# Shaping a nanobody against a DUF493 protein

A site that mixes β-strand backbone, polar side chains and hydrophobic surface poses a chemical problem: a binder must cover the oily parts while finding hydrogen-bond partners for the polar groups it takes away from water. Here the site belongs to a DUF493 domain-containing protein from Verrucomicrobiota.

Target: MRELNQDELDQLFPAECHFKVICKDREGMEKDLNQSLEDIGLTGIVFQPRGRSAKGTYITFDLSMVVESHERMRAMDEAIRAVEGVRMLL

Starting nanobody: EVQLVESGGGLVQAGGSLRLSCAASGFTVGSYNMGWYRQAPGKQRVVVASIYSSGGTNYPDSVKGRFTISRDNAKNTVYLQMNSLKPEDTAVYYCAKIVSGFRFTVHWGQGTQVTVSS

Modelled complex:
Amino acid sequence: MRELNQDELDQLFPAECHFKVICKDREGMEKDLNQSLEDIGLTGIVFQPRGRSAKGTYITFDLSMVVESHERMRAMDEAIRAVEGVRMLL
Amino acid sequence: EVQLVESGGGLVQAGGSLRLSCAASGFTVGSYNMGWYRQAPGKQRVVVASIYSSGGTNYPDSVKGRFTISRDNAKNTVYLQMNSLKPEDTAVYYCAKIVSGFRFTVHWGQGTQVTVSS
């Protein structure tokens, strides 16, 4: 298993992607995640809650969608990562 | 261990057809995005067909309508049907398992040579 170089990544898109967002389990978390994507022009996105950490501190959301370009994926990564409480993007 | 074994390559006349097979082990092909890539001498490896875990497919314009990707989950095998072959389709064809998220990773097969004579 290895990371793809830039040229290899660009050639994979459009691609169906399956994302996991690990974040603090706080009030308004899902709303803030949705707002971050709306701010970059992605509406109607549904984050599916999947489970909480053993201590109840973190929640995982799943998101699956076709992403049109590597540049769009980078914009999504940046937008979601900037939301307060986001811990890890997979 | 993830393994991908391509077969079905060979020499074919222009206008002919060929079906490539990719036998997978160590994972379930239906659970991942799978693809076929090709690499001609002196060129970079490029995608020619993708099949998503959802069942959706994608093709570049250069092969759209001529190439069809499919999978058989019972045999854990992915196929590429290539019709109306042209000399410019000559390349080594690779099967790929694609793990798609915020970071992408790809497992490649060994490749199978396809040569289209004019």
């Amino acid at each position: 298993m290895r990371e793809l170089n830039q040229d290899e990544l660009d050639q994979l898109f459009p691609a169906e992607c399956h994302f996991k967002v690990i974040c603090k389990d706080r009030e308004g978390m899902e709303k803030d995640l949705n707002q971050s994507l709306e701010d970059i022009g992605l509406t109607g996105i549904v984050f599916q809650p999947r489970g909480r950490s053993a201590k109840g501190t973190y929640i995982t959301f799943d998101l699956s969608m076709v992403v049109e370009s590597h540049e769009r994926m980078r914009a999504m990564d940046e937008a979601i990562r900037a939301v307060e409480g986001v811990r890890m993007l997979l | 261990e993830v393994q991908l074994v391509e077969s079905g390559g060979g020499l074919v006349q222009a206008g002919g057809s060929l079906r490539l097979s990719c036998a997978a082990s160590g994972f379930t092909v239906g659970s991942y995005n799978m693809g076929w890539y090709r690499q001609a001498p002196g060129k970079q490896r490029v995608v020619v067909a993708s099949i998503y875990s959802s069942g959706g497919t994608n093709y570049p314009d250069s092969v759209k309508g001529r190439f069809t990707i499919s999978r058989d989950n019972a045999k854990n095998t992915v196929y590429l049907q290539m019709n109306s072959l042209k000399p410019e389709d000559t390349a080594v064809y690779y099967c790929a398992k694609i793990v798609s998220g915020f970071r992408f990773t790809v497992h490649w097969g060994q490749g199978t040579q396809v040569t289209v004579s004019s």

All structures and binding effects described here are computed, not measured in a laboratory. Numbering is sequential along each chain. Each trial alters the parent, meaning the best design so far, and every changed residue belongs to the nanobody.

## p.Tyr52Asp and p.Asn58Lys

In CDR2, Tyr52 hydrogen-bonds to the backbone of target Pro14 and lies against target Ala15 and Glu16, while Asn58 grazes the same proline. The pair is predicted to be harmful. No reliable pose emerges, but aspartate may sacrifice ring packing and repel target Glu16.

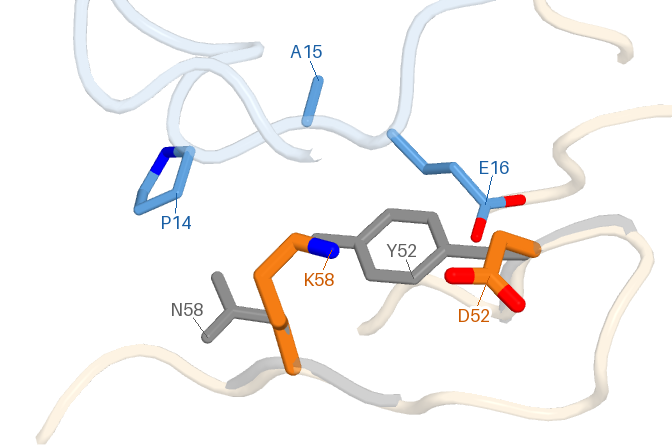
Changes p.Tyr52Asp and p.Asn58Lys are overlaid on the parent's pose, old side chains gray and new orange, with target Pro14, Ala15 and Glu16 in blue. Each close-up shows one of several predicted models, with close polar atoms joined by dashes; the text follows the consensus of the predictions, so the two can differ.

## p.Ser100Ala

Ser100 in CDR3 touches target Cys17 and hydrogen-bonds to the backbones of target Glu16 and His18. Alanine ranks higher and is carried forward.

It keeps the Cys17 contact and the backbone pairing with His18 but loses the Glu16 bond. Elsewhere, binder Arg103 loses its salt bridge to target Glu3, and binder Phe102 its contact with target Met76. Contacts alone do not explain the gain; perhaps a small nonpolar group is easier to bury here than a hydroxyl.

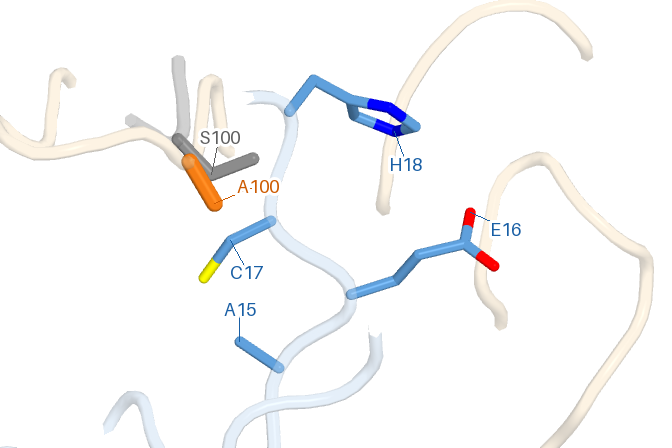
Change p.Ser100Ala appears beside target Glu16, Cys17 and His18.

## p.Asn33Arg, p.Gly56Ser and p.Ala100Ser

Asn33 in CDR1 bonds to the backbone of target Glu16, Gly56 in CDR2 makes no lasting contact, and Ala100 pairs with target His18. The result is a large predicted loss, with no dependable pose. Restoring serine undoes the earlier gain, and arginine may be too long to replace asparagine.

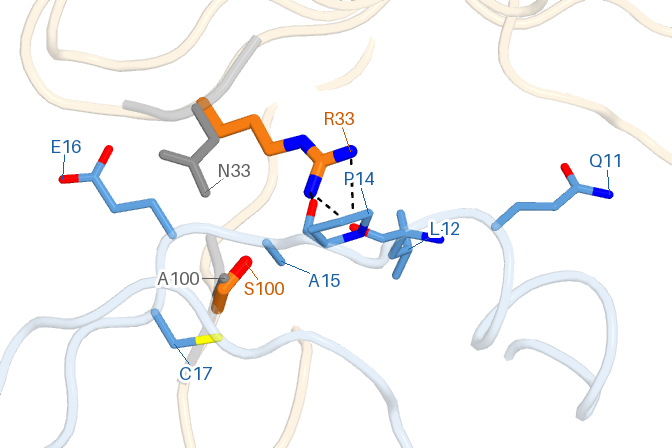
Changes p.Ala100Ser and p.Asn33Arg appear with target Pro14 through Cys17.

## p.Tyr52Asn, p.Gly101Val and p.Thr105Val

Tyr52 covers target Pro14 through Glu16. In CDR3, Gly101 skims target Cys17, His18, Phe19 and Met73, and Thr105 touches target Met1. This variant ranks far lower and cannot be placed confidently. Ring removal and crowding at position 101 are both plausible causes.

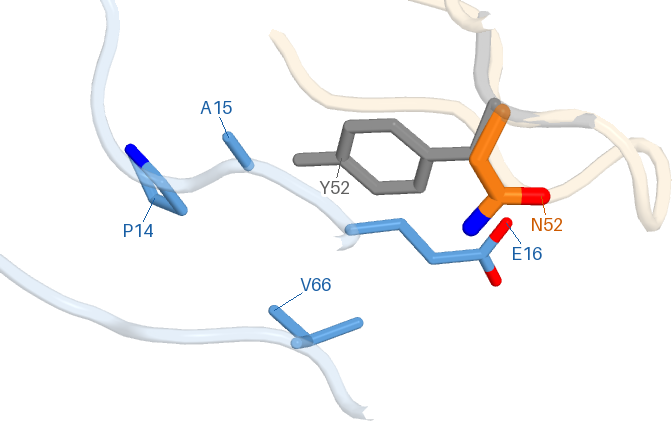
Change p.Tyr52Asn is overlaid on the parent's pose near target Pro14, Glu16 and Val66.

## p.Phe102Pro

Phe102 in CDR3 nestles among target Phe19, Asp77, Ile80, Leu89 and Leu90. Proline is predicted to be deleterious. It no longer reaches Asp77 or Ile80, and binder Ser54 loses its bonds to target Glu16. The smaller ring probably underfills this largely hydrophobic pocket.

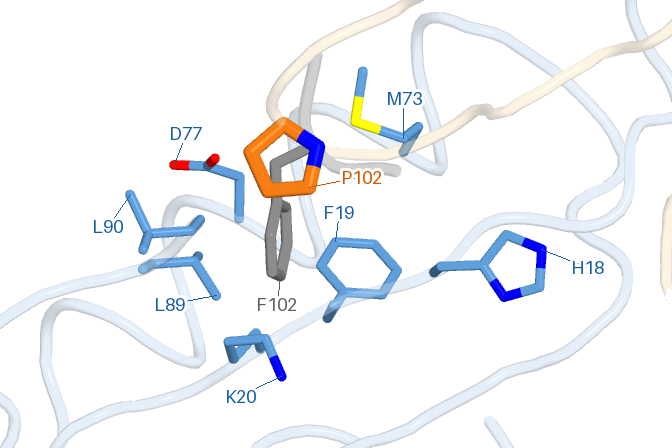
Change p.Phe102Pro appears among target Phe19, Asp77, Leu89 and Leu90.

## p.Ser54Asp, p.Gly101Ser and p.Phe102Leu

Ser54 in CDR2 bonds to target Glu16 through backbone and side chain, Gly101 skims the target strand, and Phe102 occupies the pocket. Together the changes are predicted to be very harmful. Without a trustworthy pose, charge repulsion from Glu16, crowding and lost aromatic packing remain guesses.

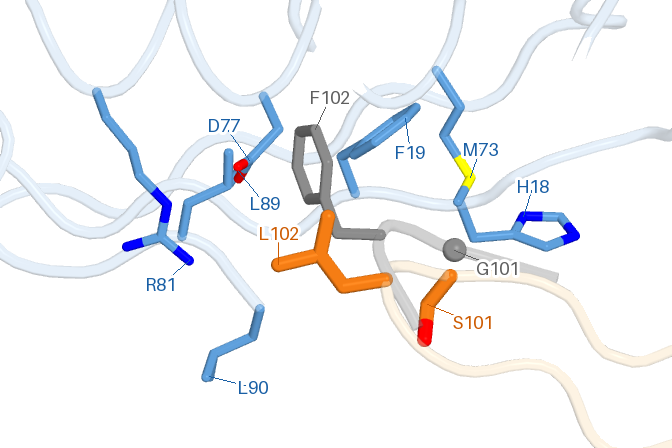
Changes p.Phe102Leu and p.Gly101Ser appear with target His18, Phe19 and Met73.

## p.Ser53Gln, p.Phe102Trp and p.Phe104Val

Ser53 in CDR2 hydrogen-bonds to target Glu16 and His18. Phe102 sits in the pocket, and its CDR3 neighbour Phe104 contacts target Leu12, Phe13, Ala15, Cys17 and Met73. The combination is a predicted gain and becomes the parent.

Gln53 bonds to and rests against target His18 while its backbone engages Glu16. Trp102 reaches target Met76 and hydrogen-bonds to the backbones of target Lys20 and Leu90. Val104 retains only Leu12 and Phe13. The indole, a broad ring with a hydrogen-bond donor, may suit a pocket edged by backbone, but no single change can be credited.

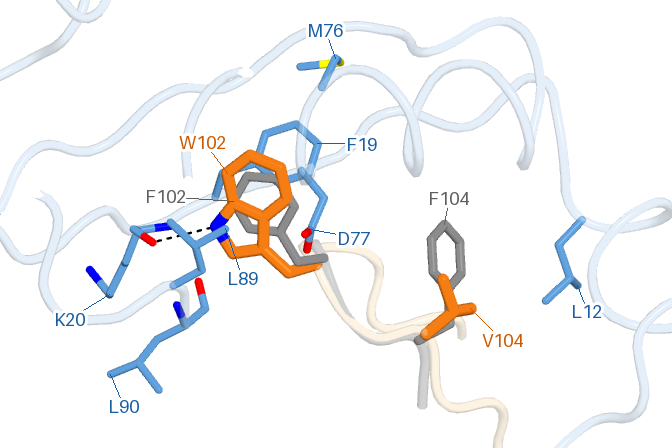
Changes p.Phe102Trp and p.Phe104Val appear with target Leu12, Phe19, Lys20 and Met76.

## p.Val106Tyr

Val106 in CDR3 leans on target Leu12. Tyrosine is inferior by the score, although it touches both Leu12 and target Leu4. The contacts leave this unexplained; a bulky, more polar ring may fit poorly between these leucines.

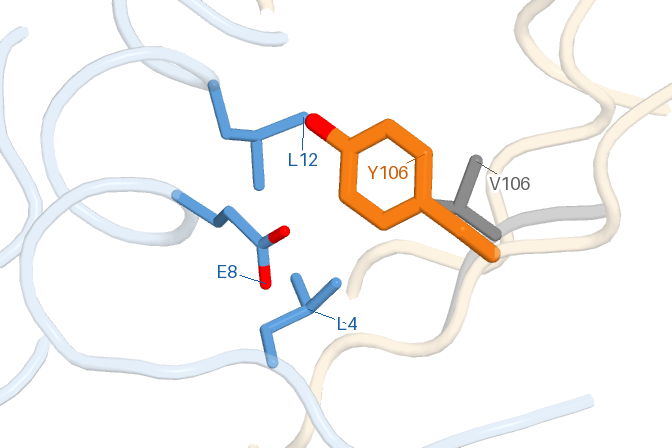
Change p.Val106Tyr appears beside target Leu4, Glu8 and Leu12.

## p.Tyr52Lys

Tyr52 now contacts target Val66 as well as Pro14 through Glu16. Lysine brings a large predicted loss. It bonds instead to the backbone of target Phe13, and the pose shifts, separating binder Asn33, Tyr37 and Val46 from target Glu16, Leu12 and Gln11, respectively. New contacts elsewhere apparently fail to compensate, suggesting that the tyrosine helps orient the whole nanobody.

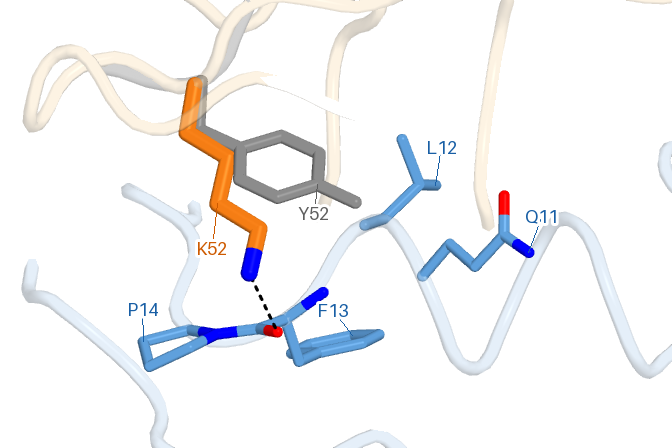
Change p.Tyr52Lys appears near target Gln11 through Pro14, with the parent overlaid on the new pose.

## p.Tyr52Lys, p.Gly101Leu and p.His107Trp

Tyr52 holds the backbone of target Pro14, Gly101 brushes the strand, and His107 in CDR3 has no steady partner. The variant ranks far lower, with no reliable pose. Lysine alone could account for this, so little is learned about the other changes.

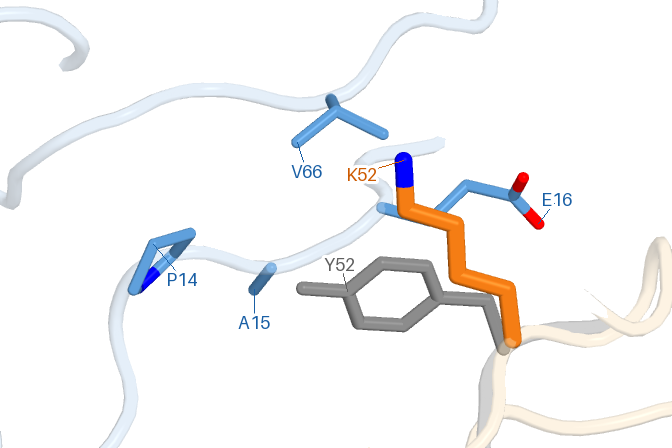
Change p.Tyr52Lys is overlaid on the parent's pose beside target Pro14, Glu16 and Val66.

## p.Ala100Trp, p.Trp102Met and p.Val106Ile

Ala100 lies against target Cys17, Trp102 fills the pocket, and Val106 meets target Leu12. This set is predicted to be strongly deleterious, and its placement is uncertain. Tryptophan may be too large for position 100, while methionine cannot reproduce the indole's hydrogen bonding.

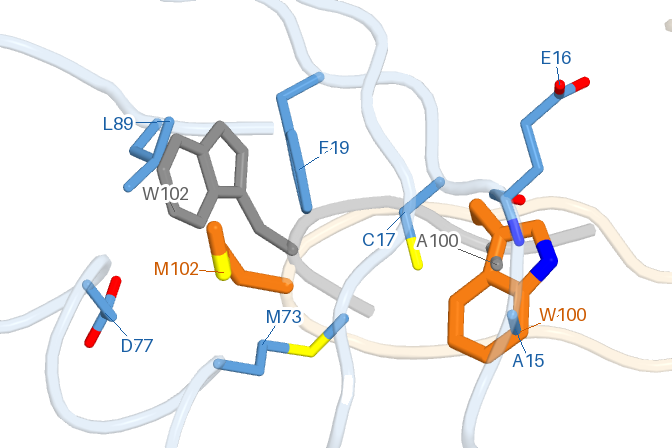
Changes p.Trp102Met and p.Ala100Trp appear with target Cys17, Phe19 and Met73.

## p.Gly101Val

Gly101 makes only glancing contact with target Cys17, His18, Phe19 and Met73. Valine alone is far inferior by the score. It still grazes all but Cys17, so the contacts reveal little. The loop may need a backbone shape or close approach that glycine allows, which would fit every loss involving this position.

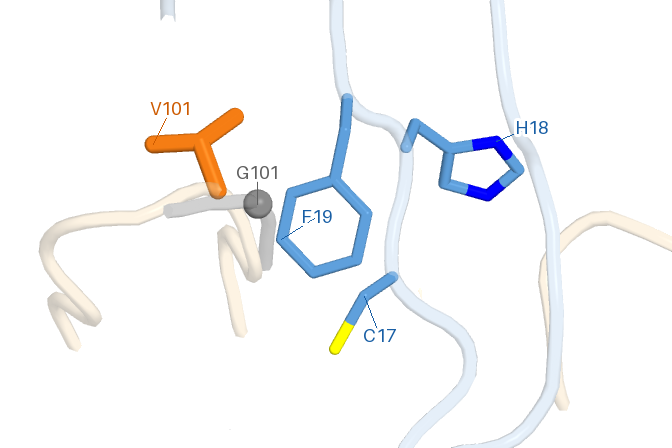
Change p.Gly101Val appears beside target Cys17, His18 and Phe19.

## p.Ala100Val, p.Gly101Leu and p.Val106Thr

Ala100 and Gly101 run along target Cys17 and His18, and Val106 touches target Leu12. A large predicted loss follows, without a credible pose. Replacing glycine is a likely cause, though added bulk at 100 and polarity at 106 may contribute.

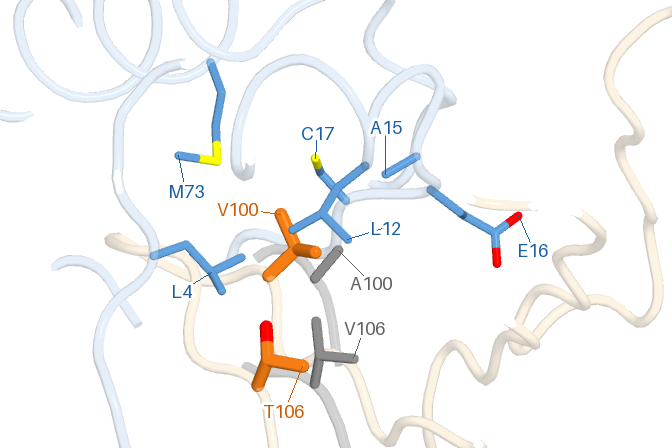
Changes p.Ala100Val and p.Val106Thr appear with target Leu4, Leu12 and Cys17.

## p.Ser54Gly and p.Trp102Tyr

Ser54 bonds to target Glu16, while Trp102 spans the pocket around target Phe19. The pair is predicted to be very harmful. Gly54 keeps only its backbone bond, and Tyr102 touches just target Arg81 and Leu90. Both the missing serine hydroxyl and the poorly filled pocket may matter.

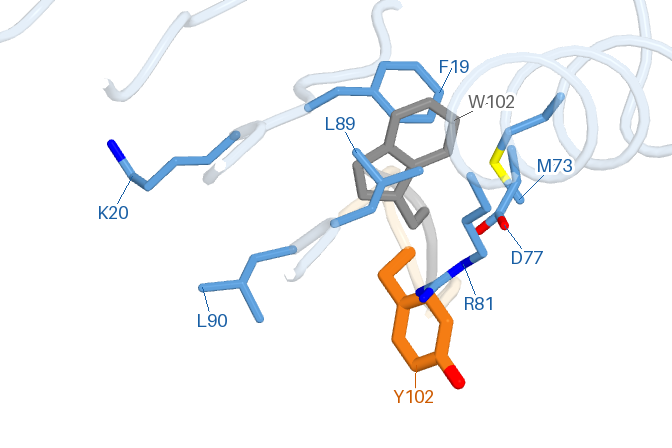
Change p.Trp102Tyr appears with target Phe19, Arg81 and Leu90.

## p.Asn58Tyr and p.Val99Thr

Asn58 scarcely reaches target Pro14, and Val99 in CDR3 has no stable target contact. The changes are predicted to be beneficial, and both are kept.

Tyr58 rests on Pro14, while Thr99 still lacks a target partner. Binder Gln44 and Val106 gain contacts with target Gln11 and Leu4, respectively. Aromatic rings often stack well on proline, a plausible explanation, although the two changes are not tested separately.

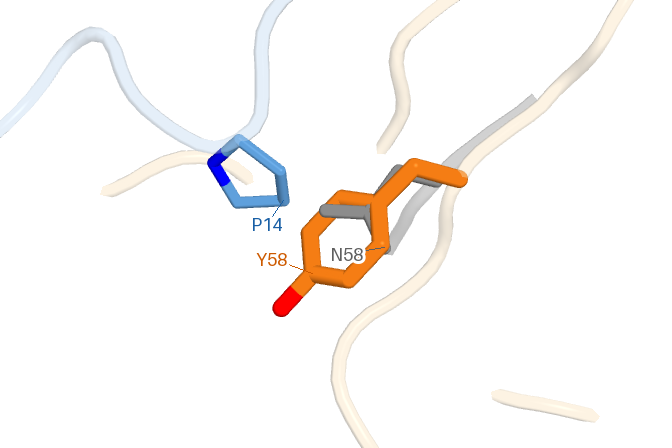
Change p.Asn58Tyr appears beside target Pro14.

## p.Tyr52Asn and p.Tyr58Phe

Both tyrosines engage target Pro14, Tyr52 by a backbone hydrogen bond and Tyr58 by packing. The variant ranks far lower and yields no dependable pose. Since phenylalanine preserves the ring at 58, losing Tyr52 is the likelier cause.

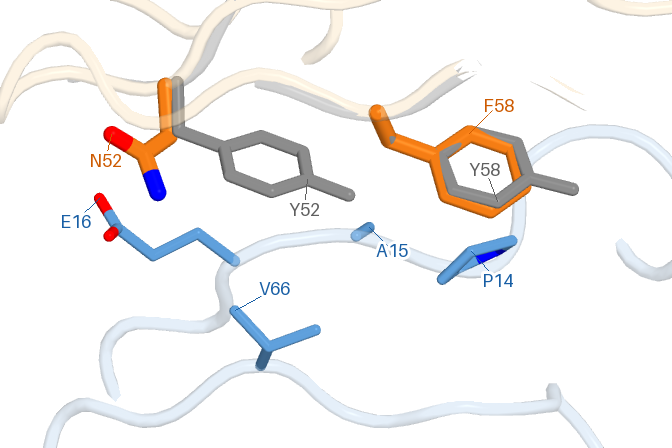
Changes p.Tyr52Asn and p.Tyr58Phe are overlaid on the parent's pose near target Pro14, Glu16 and Val66.

## The resulting design

The best design carries p.Ser53Gln, p.Asn58Tyr, p.Val99Thr, p.Ser100Ala, p.Phe102Trp and p.Phe104Val. It ranks far higher than the start, with a confidently predicted interface.

Final nanobody: EVQLVESGGGLVQAGGSLRLSCAASGFTVGSYNMGWYRQAPGKQRVVVASIYQSGGTYYPDSVKGRFTISRDNAKNTVYLQMNSLKPEDTAVYYCAKITAGWRVTVHWGQGTQVTVSS

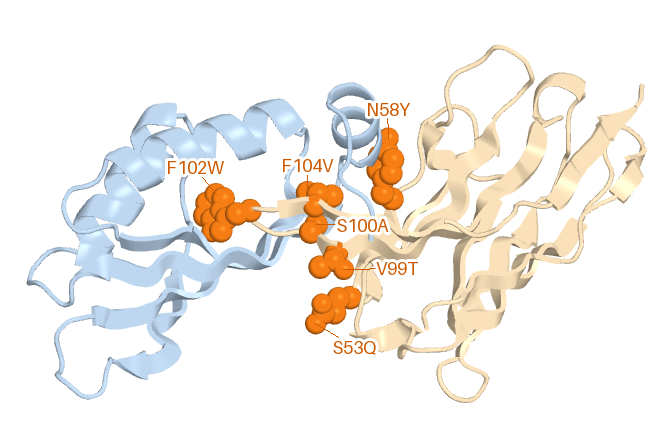
The final complex shows the target in pale blue, the nanobody in pale orange and the changed side chains as orange spheres.

## What this target wants

The predictions favor a binder that hydrogen-bonds along the target strand and covers the hydrophobic surfaces beside it. Binder Asn33, Gln53 and Ser54 supply neutral polar partners for target Glu16 and His18. Tyrosines at 52 and 58 meet target Pro14, with the stronger evidence behind Tyr52.

In CDR3, they favor a small nonpolar alanine at 100, glycine at 101 and a large aromatic at 102, where the best design places tryptophan among target Phe19, Met76, Leu89 and Leu90. Compact valines at 104 and 106 suffice around target Leu12.

They disfavor replacing Tyr52 or Gly101, proline at 102 and tyrosine at 106. Bulk at 100 and acidic residues near target Glu16 also look unpromising, though that evidence comes only from combined changes.